User: The target is an acyltransferase from the Terrabacteria group.

Target sequence: MTKKFWYILYLIFGAHLPTSSRFSPAKKIRRFFSRRIVAYQGDNVNIEKNASFTPALKIGDWSGIGINCEVNGPVTIGKYVMMGPEVVIYTSGHNFERTDIPMQQQGSSETKPVFIDDDVWIGRRAIIMPGVHIGKGCVVGAGAVVTKDVPDYCVVGGVPAKILKRREENCNEGE

Starting nanobody: EVQLVESGGGLVQAGGSLRLSCVASGIAKLSDSVAWYRQPPGNERDWVATIHYDDPYYADSVKGRFTVSRDNAKNTLYLQMNSLEPEDTATYYCWDGSKIIWGQGTLVTVSS

Structure prediction before any mutation:
């Protein structure tokens, strides 16, 4: 069965089910369909109501795609990633460098993969631009537009997103 | 201080092959997400290939001709470039996506 067929089934039987908090079986149903669509799906992945994604998605253990998110093209999401509602991830756009013809006649830009590493928290309505790598342990503030790679353990926010602070790496040995 | 050092560039005829290498200086290790970029003469840097953990990704212009790989034991990122074209002429840069650092670059010139 083709991945396009499985995506149609996801749209019919999974995407519109209530949120997992309102109807807990919905999580398992959406996960069942997404596993047959995506390039890789780890354990305990949560695909929320009306989330859209493509067969190029890779998503690791204990990660989620939030309510109404749009995860477009080749996106790799690591483990323990929290993605808030209405996050949009782009992997391509439109060419615009020529000024002698309309932009709609310049075609789509080259697809550039997006990487979101382990233990990243992406706030509601953040936008991730093509080719961005978000390092492990980062926090992306609500409404941020991330246009550049983010080093490990950083908090970023704003439009365009800037590093607001650096988190401390684990240096507590007292356990 | 971590520095990335590229090597293996040079002059090659169209249709030929080169293998580029990138190592991190000192005792530092390359991060799990590392990439090759290139800057053609007089142009901006363009993405070429990324290896994220063990998974390779390629720009459309090099797909099928270039292979990115890593050897963790040698702490080295490689770019095998086959079927080189004059359009591949550029300075090639190593990029560590987690540390946000560039290498110095190695020049590749492909003659017709």
């Amino acid at each position: 069965m083709t991945k396009k067929f499985w995506y149609i089934l996801y749209l019919i039987f999974g995407a519109h089910l209530p949120t997992s908090s309102r109807f807990s079986p919905a999580k398992k149903i959406r996960r069942f369909f997404s596993r047959r669509i995506v390039a890789y799906q780890g354990d305990n992945v949560n695909i929320e109501k009306n989330a859209s994604f493509t067969p190029a998605l890779k998503i690791g253990d204990w990660s989620g795609i939030g309510i109404n998110c749009e995860v477009n093209g080749p996106v790799t999401i690591g483990k323990y990633v929290m993605m808030g509602p209405e996050v949009v991830i782009y992997t391509s756009g439109h060419n615009f460098e020529r000024t002698d013809i309309p932009m709609q006649q310049q075609g789509s830009s080259e697809t550039k993969p997006v990487f979101i590493d382990d233990d990243v928290w992406i706030g509601r309505r953040a936008i991730i631009m093509p080719g961005v790598h978000i390092g492990k342990g980062c926090v992306v503030g609500a409404g941020a537009v991330v246009t550049k790679d983010v080093p490990d353990y950083c908090v970023v926010g704003g439009v365009p997103a800037k590093i607001l602070k650096r988190r401390e790496e684990n240096c507590n040995e007292g356990e | 201080e971590v520095q990335l050092v590229e090597s293996g560039g040079g002059l090659v005829q169209a249709g030929g092959s080169l293998r580029l290498s990138c190592v991190a200086s000192g005792i530092a290790k390359l991060s799990d997400s590392v990439a090759w970029y290139r800057q053609p003469p007089g142009n901006e840097r363009d993405w070429v290939a990324t290896i994220h953990y063990d998974d390779p990704y390629y720009a459309d212009s090099v797909k099928g001709r270039f292979t990115v790989s890593r050897d963790n034991a040698k702490n080295t990122l490689y770019l095998q470039m086959n079927s080189l074209e004059p359009e591949d002429t550029a300075t090639y840069y190593c990029w560590d996506g987690s540390k946000i650092i560039w290498g110095q670059g190695t020049l590749v010139t492909v003659s017709s």

Expert: Every structure and binding outcome discussed here is a computational prediction, not a measurement.

User: Numbering each chain sequentially, the first trial makes the binder mutations Asp55→Tyr and Ile100→Lys. Asp55 in CDR2 forms a salt bridge with target Lys58, and Ile100 in CDR3 packs against target Asp149 and Pro151. Is predicted binding likely to strengthen?

Expert: No, it is expected to weaken greatly, and no reliable pose emerges. Tyrosine cannot keep the salt bridge, but either mutation could be responsible. The starting design remains the reference.

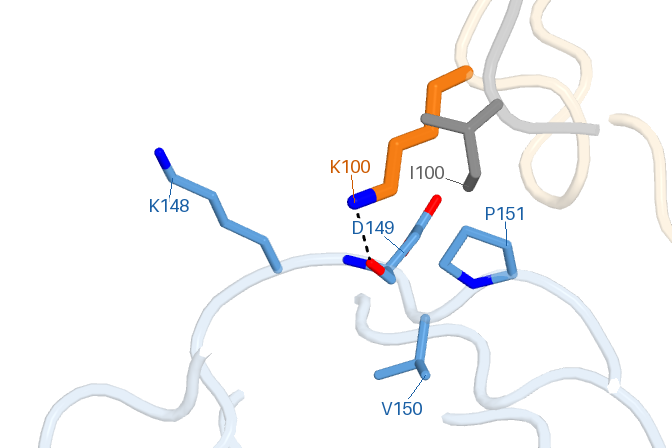
Ile100→Lys near target Asp149 and Pro151, with the old side chain gray, the new one orange and target residues blue. In every panel, a dashed line is a polar contact in that particular model; the text goes by what most predictions agree on, which may be fewer bonds.

User: Ala59 in CDR2 grazes target Glu110, while Trp95 in CDR3 packs and hydrogen-bonds with target Asp149. Is Ala59→Asn with Trp95→Asn beneficial, detrimental or neutral?

Expert: Strongly detrimental, by prediction, with no dependable placement. Losing the broad tryptophan ring may matter, though this pairing cannot show it.

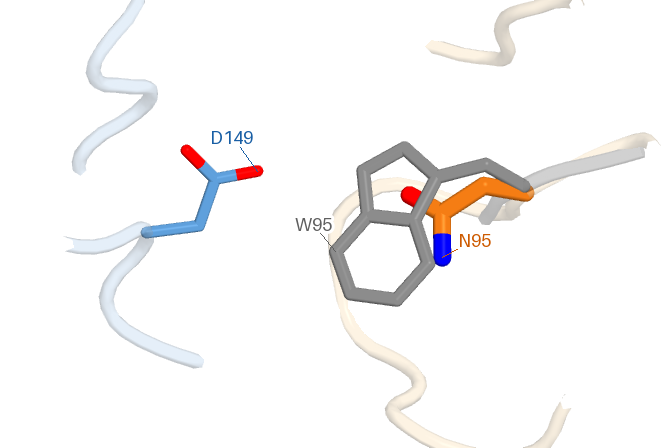
Trp95→Asn beside target Asp149, overlaid on the earlier design's pose.

User: Does Ala59→Pro alone, at that light contact with target Glu110, leave predicted binding intact?

Expert: No, it is predicted to impair binding. Proline packs against Glu110, and binder Asp60 no longer sits near that like charge. Both sound helpful, so the contacts don't explain the loss.

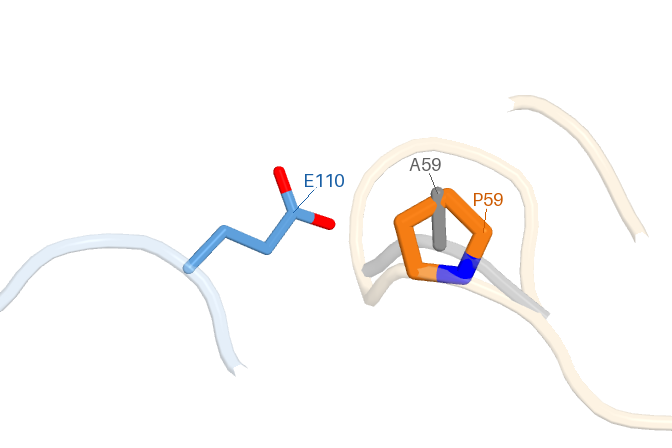
Ala59→Pro beside target Glu110.

User: Evaluate Ile100→Glu, replacing the side chain against target Asp149 and Pro151: is the predicted binder better, worse or equivalent?

Expert: A better binder in the prediction, and the new reference. Glu100 gives up the Asp149 contact, still packs on Pro151 and forms a salt bridge with target Arg166. That charge pairing plausibly explains the gain.

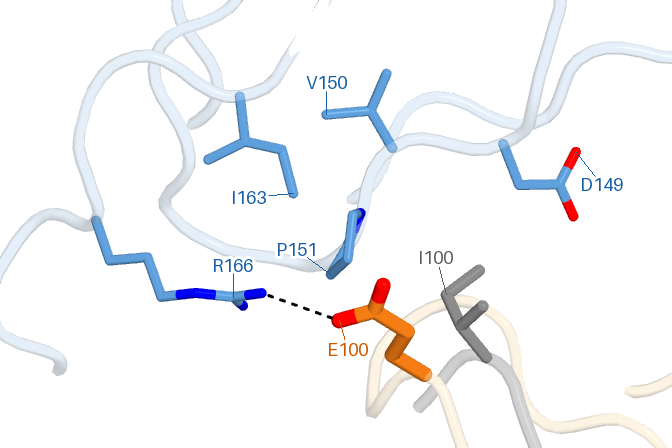
Ile100→Glu among target Asp149, Pro151 and Arg166.

User: Gly97 in CDR3 brushes target Asp149, Val150 and Pro151. If the reference acquires Gly97→Arg, which way would predicted binding move?

Expert: Sharply downward, most likely. Arginine forms salt bridges with target Asp117 and Asp152, hydrogen-bonds to His133 and the Val150 backbone, and packs on His133 and Asp149. However, binder Ser98 loses its backbone hydrogen bond with target Asp152, which may outweigh those additions.

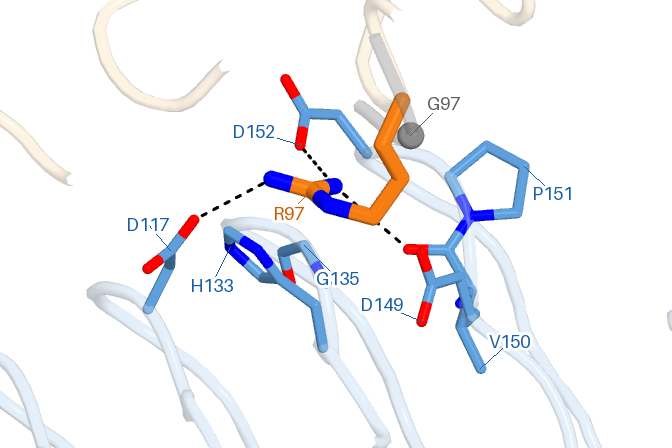
Gly97→Arg among target Asp117, His133, Asp149 and Asp152.

User: Would Ile27→Pro, Ala28→Thr, His52→Arg and Gly97→Ser together be expected to raise or lower predicted binding? The first two sites, in CDR1, make no steady contact. His52 in CDR2 packs on target Phe115 and hydrogen-bonds to Asp117, while Gly97 touches the target only lightly.

Expert: They are predicted to lower it greatly, and the pose is uncertain. Arginine may fit poorly where the histidine ring meets Phe115, but no mutation is isolated.

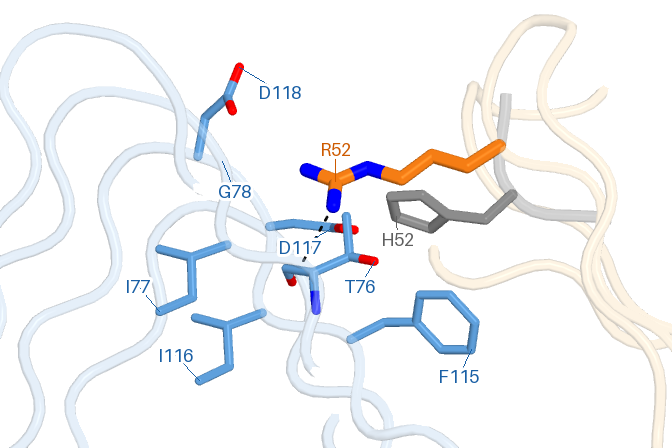
His52→Arg near target Phe115 and Asp117.

User: Ser33 in CDR1 packs on target His133, and Tyr53 in CDR2 skims target Asp118. Are Ser33→His and Tyr53→Arg likely to strengthen predicted binding?

Expert: Yes, likely, and this becomes the reference. His33 packs on both target Phe115 and His133, and Arg53 forms a salt bridge with Asp118, although binder His52 loses its hydrogen bond to Asp117. Added packing and complementary charge could each contribute.

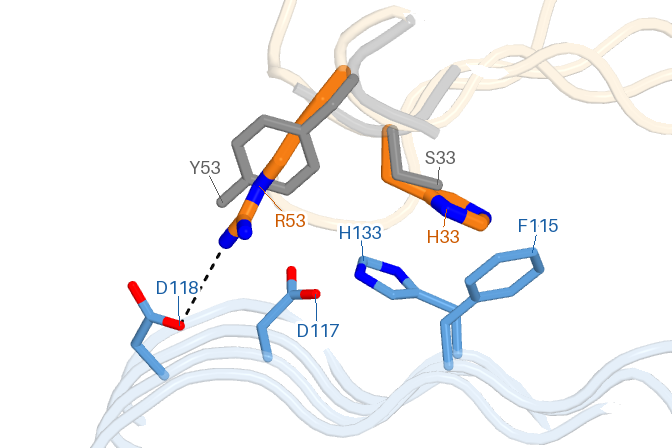
Ser33→His and Tyr53→Arg near target Phe115, Asp118 and His133.

User: Choose a label for His33→Ser, Gly97→Arg, Ser98→Gly and Glu100→Gly together. His33 contacts target Phe115 and His133, Gly97 brushes the target's Asp149 loop, Ser98 in CDR3 hydrogen-bonds to Asp152, and Glu100 meets Pro151 and Arg166.

Expert: Predicted to be detrimental. Arg97 now bonds to the target's Gly131 backbone, packs on His133 and pairs with Asp149, while binder His52 regains Asp117. But Ser33 loses Phe115, Gly98 keeps only the backbone bond to Asp152, and Gly100 loses Arg166. Those losses may dominate.

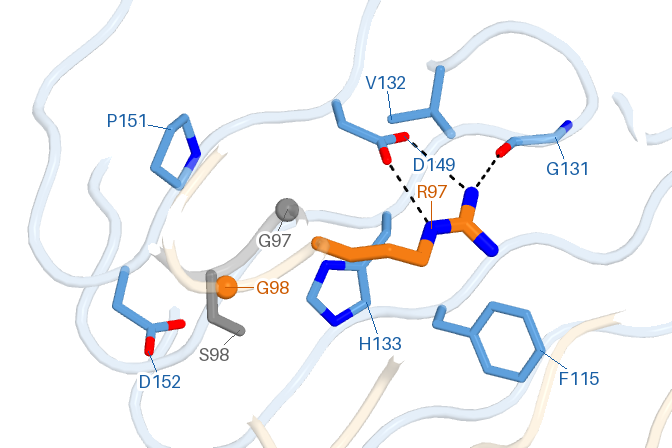
Gly97→Arg and Ser98→Gly near target Gly131, His133, Asp149 and Asp152.

User: Do just Gly97→Arg and Glu100→Gly, at the light Asp149 contact and the Arg166 salt bridge, leave predicted binding intact?

Expert: No, predicted binding falls steeply. Arg97 makes the same contacts as in the previous trial, binder His52 regains target Asp117, and Trp95 packs on Asp149. The Arg166 bridge disappears, as does Ser98's side-chain bond to Asp152. Keeping His33 might also crowd Arg97, since both lean on target His133.

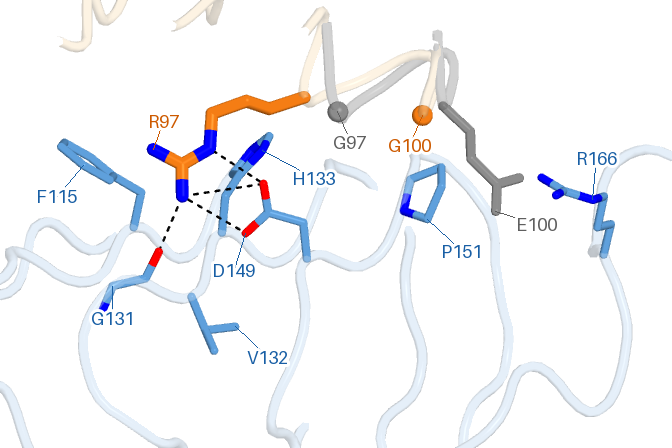
Gly97→Arg and Glu100→Gly near target His133, Asp149, Pro151 and Arg166.

User: Evaluate His52→Leu with Glu100→Tyr. His52 rests on target Phe115, and Glu100 on Pro151 while pairing with Arg166.

Expert: A much worse binder by prediction, lacking a trustworthy pose. The pair removes both a polar ring and a charge, and their effects cannot be separated.

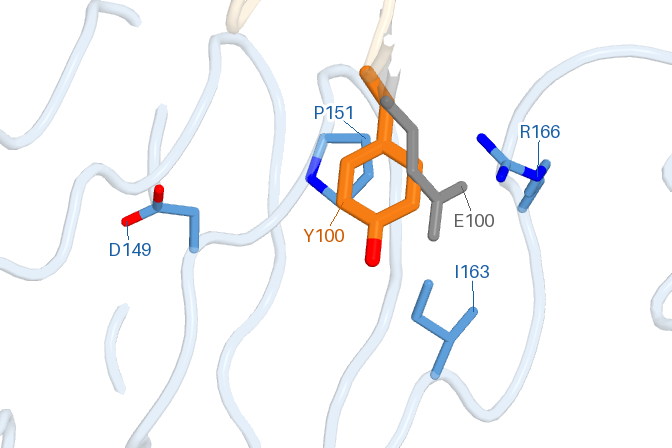
Glu100→Tyr near target Pro151 and Arg166.

User: Suppose the present reference acquires only Gly97→Arg, where glycine grazes the target's Asp149 loop. Where would predicted binding move?

Expert: Far downward, most likely. Arg97 packs and hydrogen-bonds with target His133 and pairs with Asp152. Binder His33 gains a bond to His133, and His52 and Arg53 engage Asp117. Yet Trp95 loses its hydrogen bond to Asp149, and Ser98 its backbone bond to Asp152, suggesting that arginine in this orientation unseats CDR3.

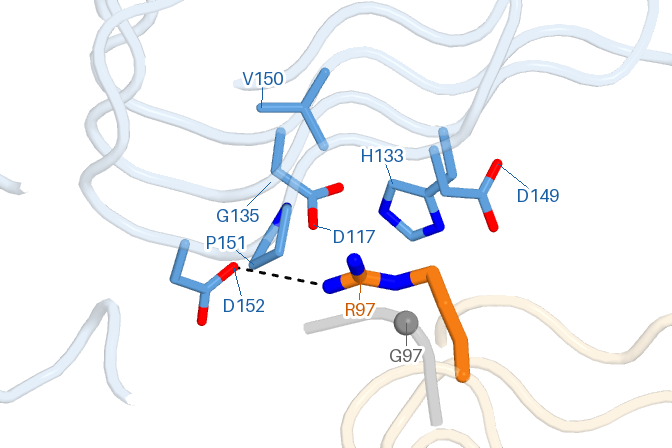
Gly97→Arg among target His133, Asp149 and Asp152.

User: Would Asp55→Glu, Tyr57→Leu, Trp95→Pro and Ser98→Ala be expected to raise or lower predicted binding? Asp55 pairs with target Lys58, and Tyr57 in CDR2 bonds to Lys58 and packs on Pro113 and Phe115. Trp95 and Ser98 hydrogen-bond to target Asp149 and Asp152, respectively.

Expert: They are expected to lower it severely, with no convincing pose. Stripping aromatic rings and hydrogen-bonding groups from both loops is a plausible cause.

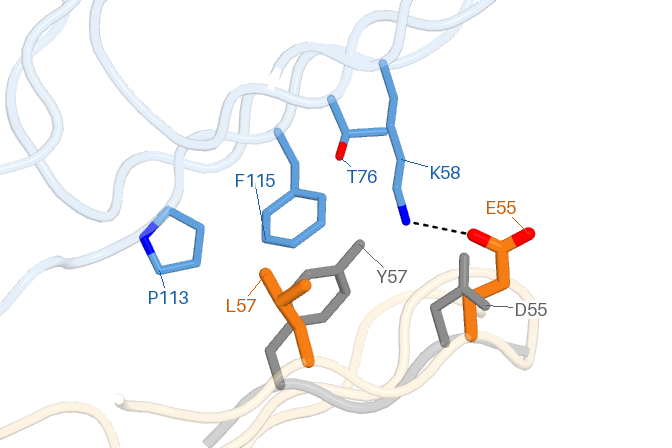
Tyr57→Leu and Asp55→Glu near target Lys58, Pro113 and Phe115.

User: Arg53 pairs with target Asp118, and Ala59 just reaches target Glu110. Are Arg53→Lys and Ala59→Gly likely to strengthen predicted binding?

Expert: No, they are probably neutral, so the reference stays. Lys53 makes no steady contact, Gly59 still grazes Glu110, and binder framework residue Trp47 gains packing on target Lys112. Either the salt bridge is dispensable here or its loss is offset.

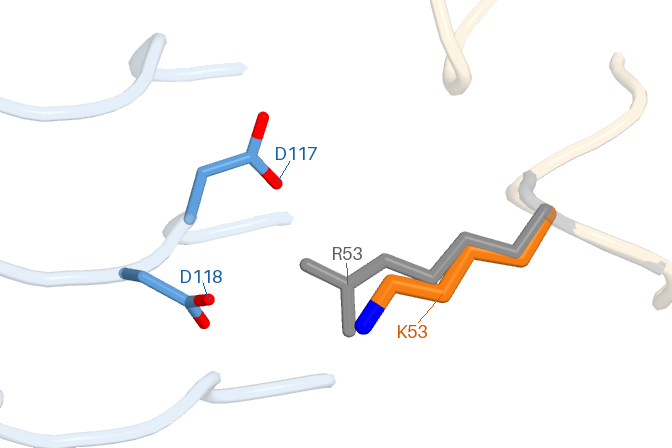
Arg53→Lys near target Asp117 and Asp118.

User: Choose a label for His33→Ser, Asp54→Gly, Gly97→Arg and Glu100→Gly. His33 packs on target Phe115 and His133, Asp54 in CDR2 has no steady contact, Gly97 skims the target's Asp149 loop, and Glu100 meets Pro151 and Arg166.

Expert: Predicted to be beneficial, making this the reference. Ser33 hydrogen-bonds to target His133, while Arg97 packs on His133, bonds to the Gly131 backbone and pairs with Asp149. Binder His52 regains Asp117 and Trp95 packs on Asp149. Gly54 makes no steady contact, and Gly100 only grazes Pro151.

Compared with the earlier trial that also combines Ser33, Arg97 and Gly100, this design retains Ser98 and adds Gly54. Arginine may pay off only with a small neighbor at 33 and Ser98 still anchored. Gly54 could also loosen CDR2 or remove a negative charge near an acidic patch, but no single mutation earns the credit.

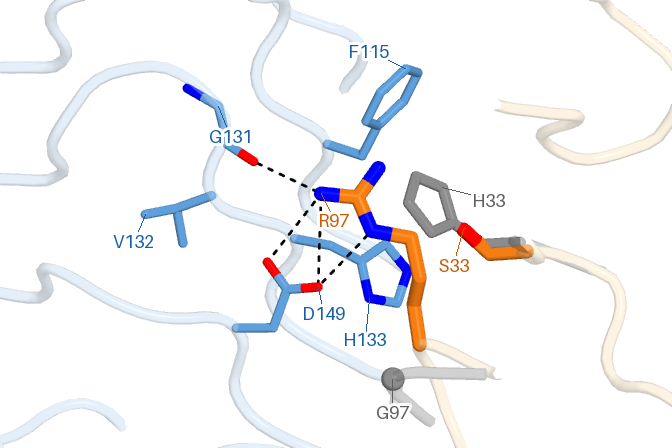
Gly97→Arg and His33→Ser near target Gly131, His133 and Asp149.

User: Do Ile27→Glu, Ser33→Asn, Arg97→Glu and Ser98→Thr leave predicted binding intact? Ile27 has no steady contact, Ser33 bonds to target His133, Arg97 engages Gly131, His133 and Asp149, and Ser98 holds Asp152.

Expert: No, they are predicted to impair it badly, leaving the pose unresolved. Glu97 would put negative charge among target aspartates, though the other mutations may contribute.

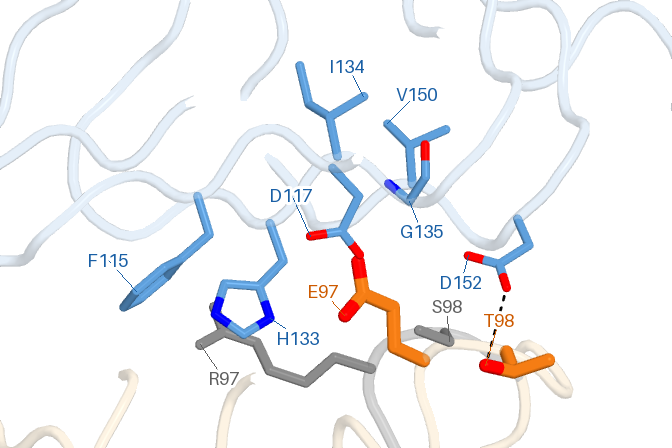
Arg97→Glu and Ser98→Thr near target Asp117, His133 and Asp152.

User: Which design is best overall, and what does this target want?

Expert: The best carries Tyr53→Arg, Asp54→Gly, Gly97→Arg and Ile100→Gly relative to the start. Its predicted binding is far better, with a confidently modelled interface.

Final nanobody: EVQLVESGGGLVQAGGSLRLSCVASGIAKLSDSVAWYRQPPGNERDWVATIHRGDPYYADSVKGRFTVSRDNAKNTLYLQMNSLEPEDTATYYCWDRSKGIWGQGTLVTVSS

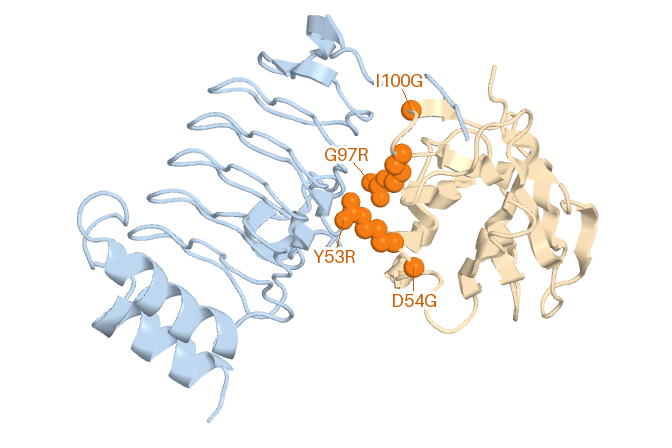
The final complex, with the target pale blue, the binder pale orange and side chains that differ from the start as orange spheres.

The predictions favor rings against target Pro113 and Phe115, supplied by binder Trp47, His52 and Tyr57 and supported by Thr50. His52 and Tyr57 also hydrogen-bond to target Asp117 and Lys58, respectively. The target's acidic residues suit positive or hydrogen-bonding partners: Arg53 for Asp117 and Asp118, Trp95 and Arg97 for Asp149, and Ser98 for Asp152.

Arg97 is favored only in combination, alongside Ser33, Gly54, Ser98 and Gly100. With glycine at 97, glutamate suits position 100, facing target Arg166. The predictions argue against proline at 59, arginine at 97 on its own, and added contacts that cost CDR3 its hydrogen bonds. Replacing His52, Tyr57 or Trp95 also looks risky, although each changes only alongside other mutations.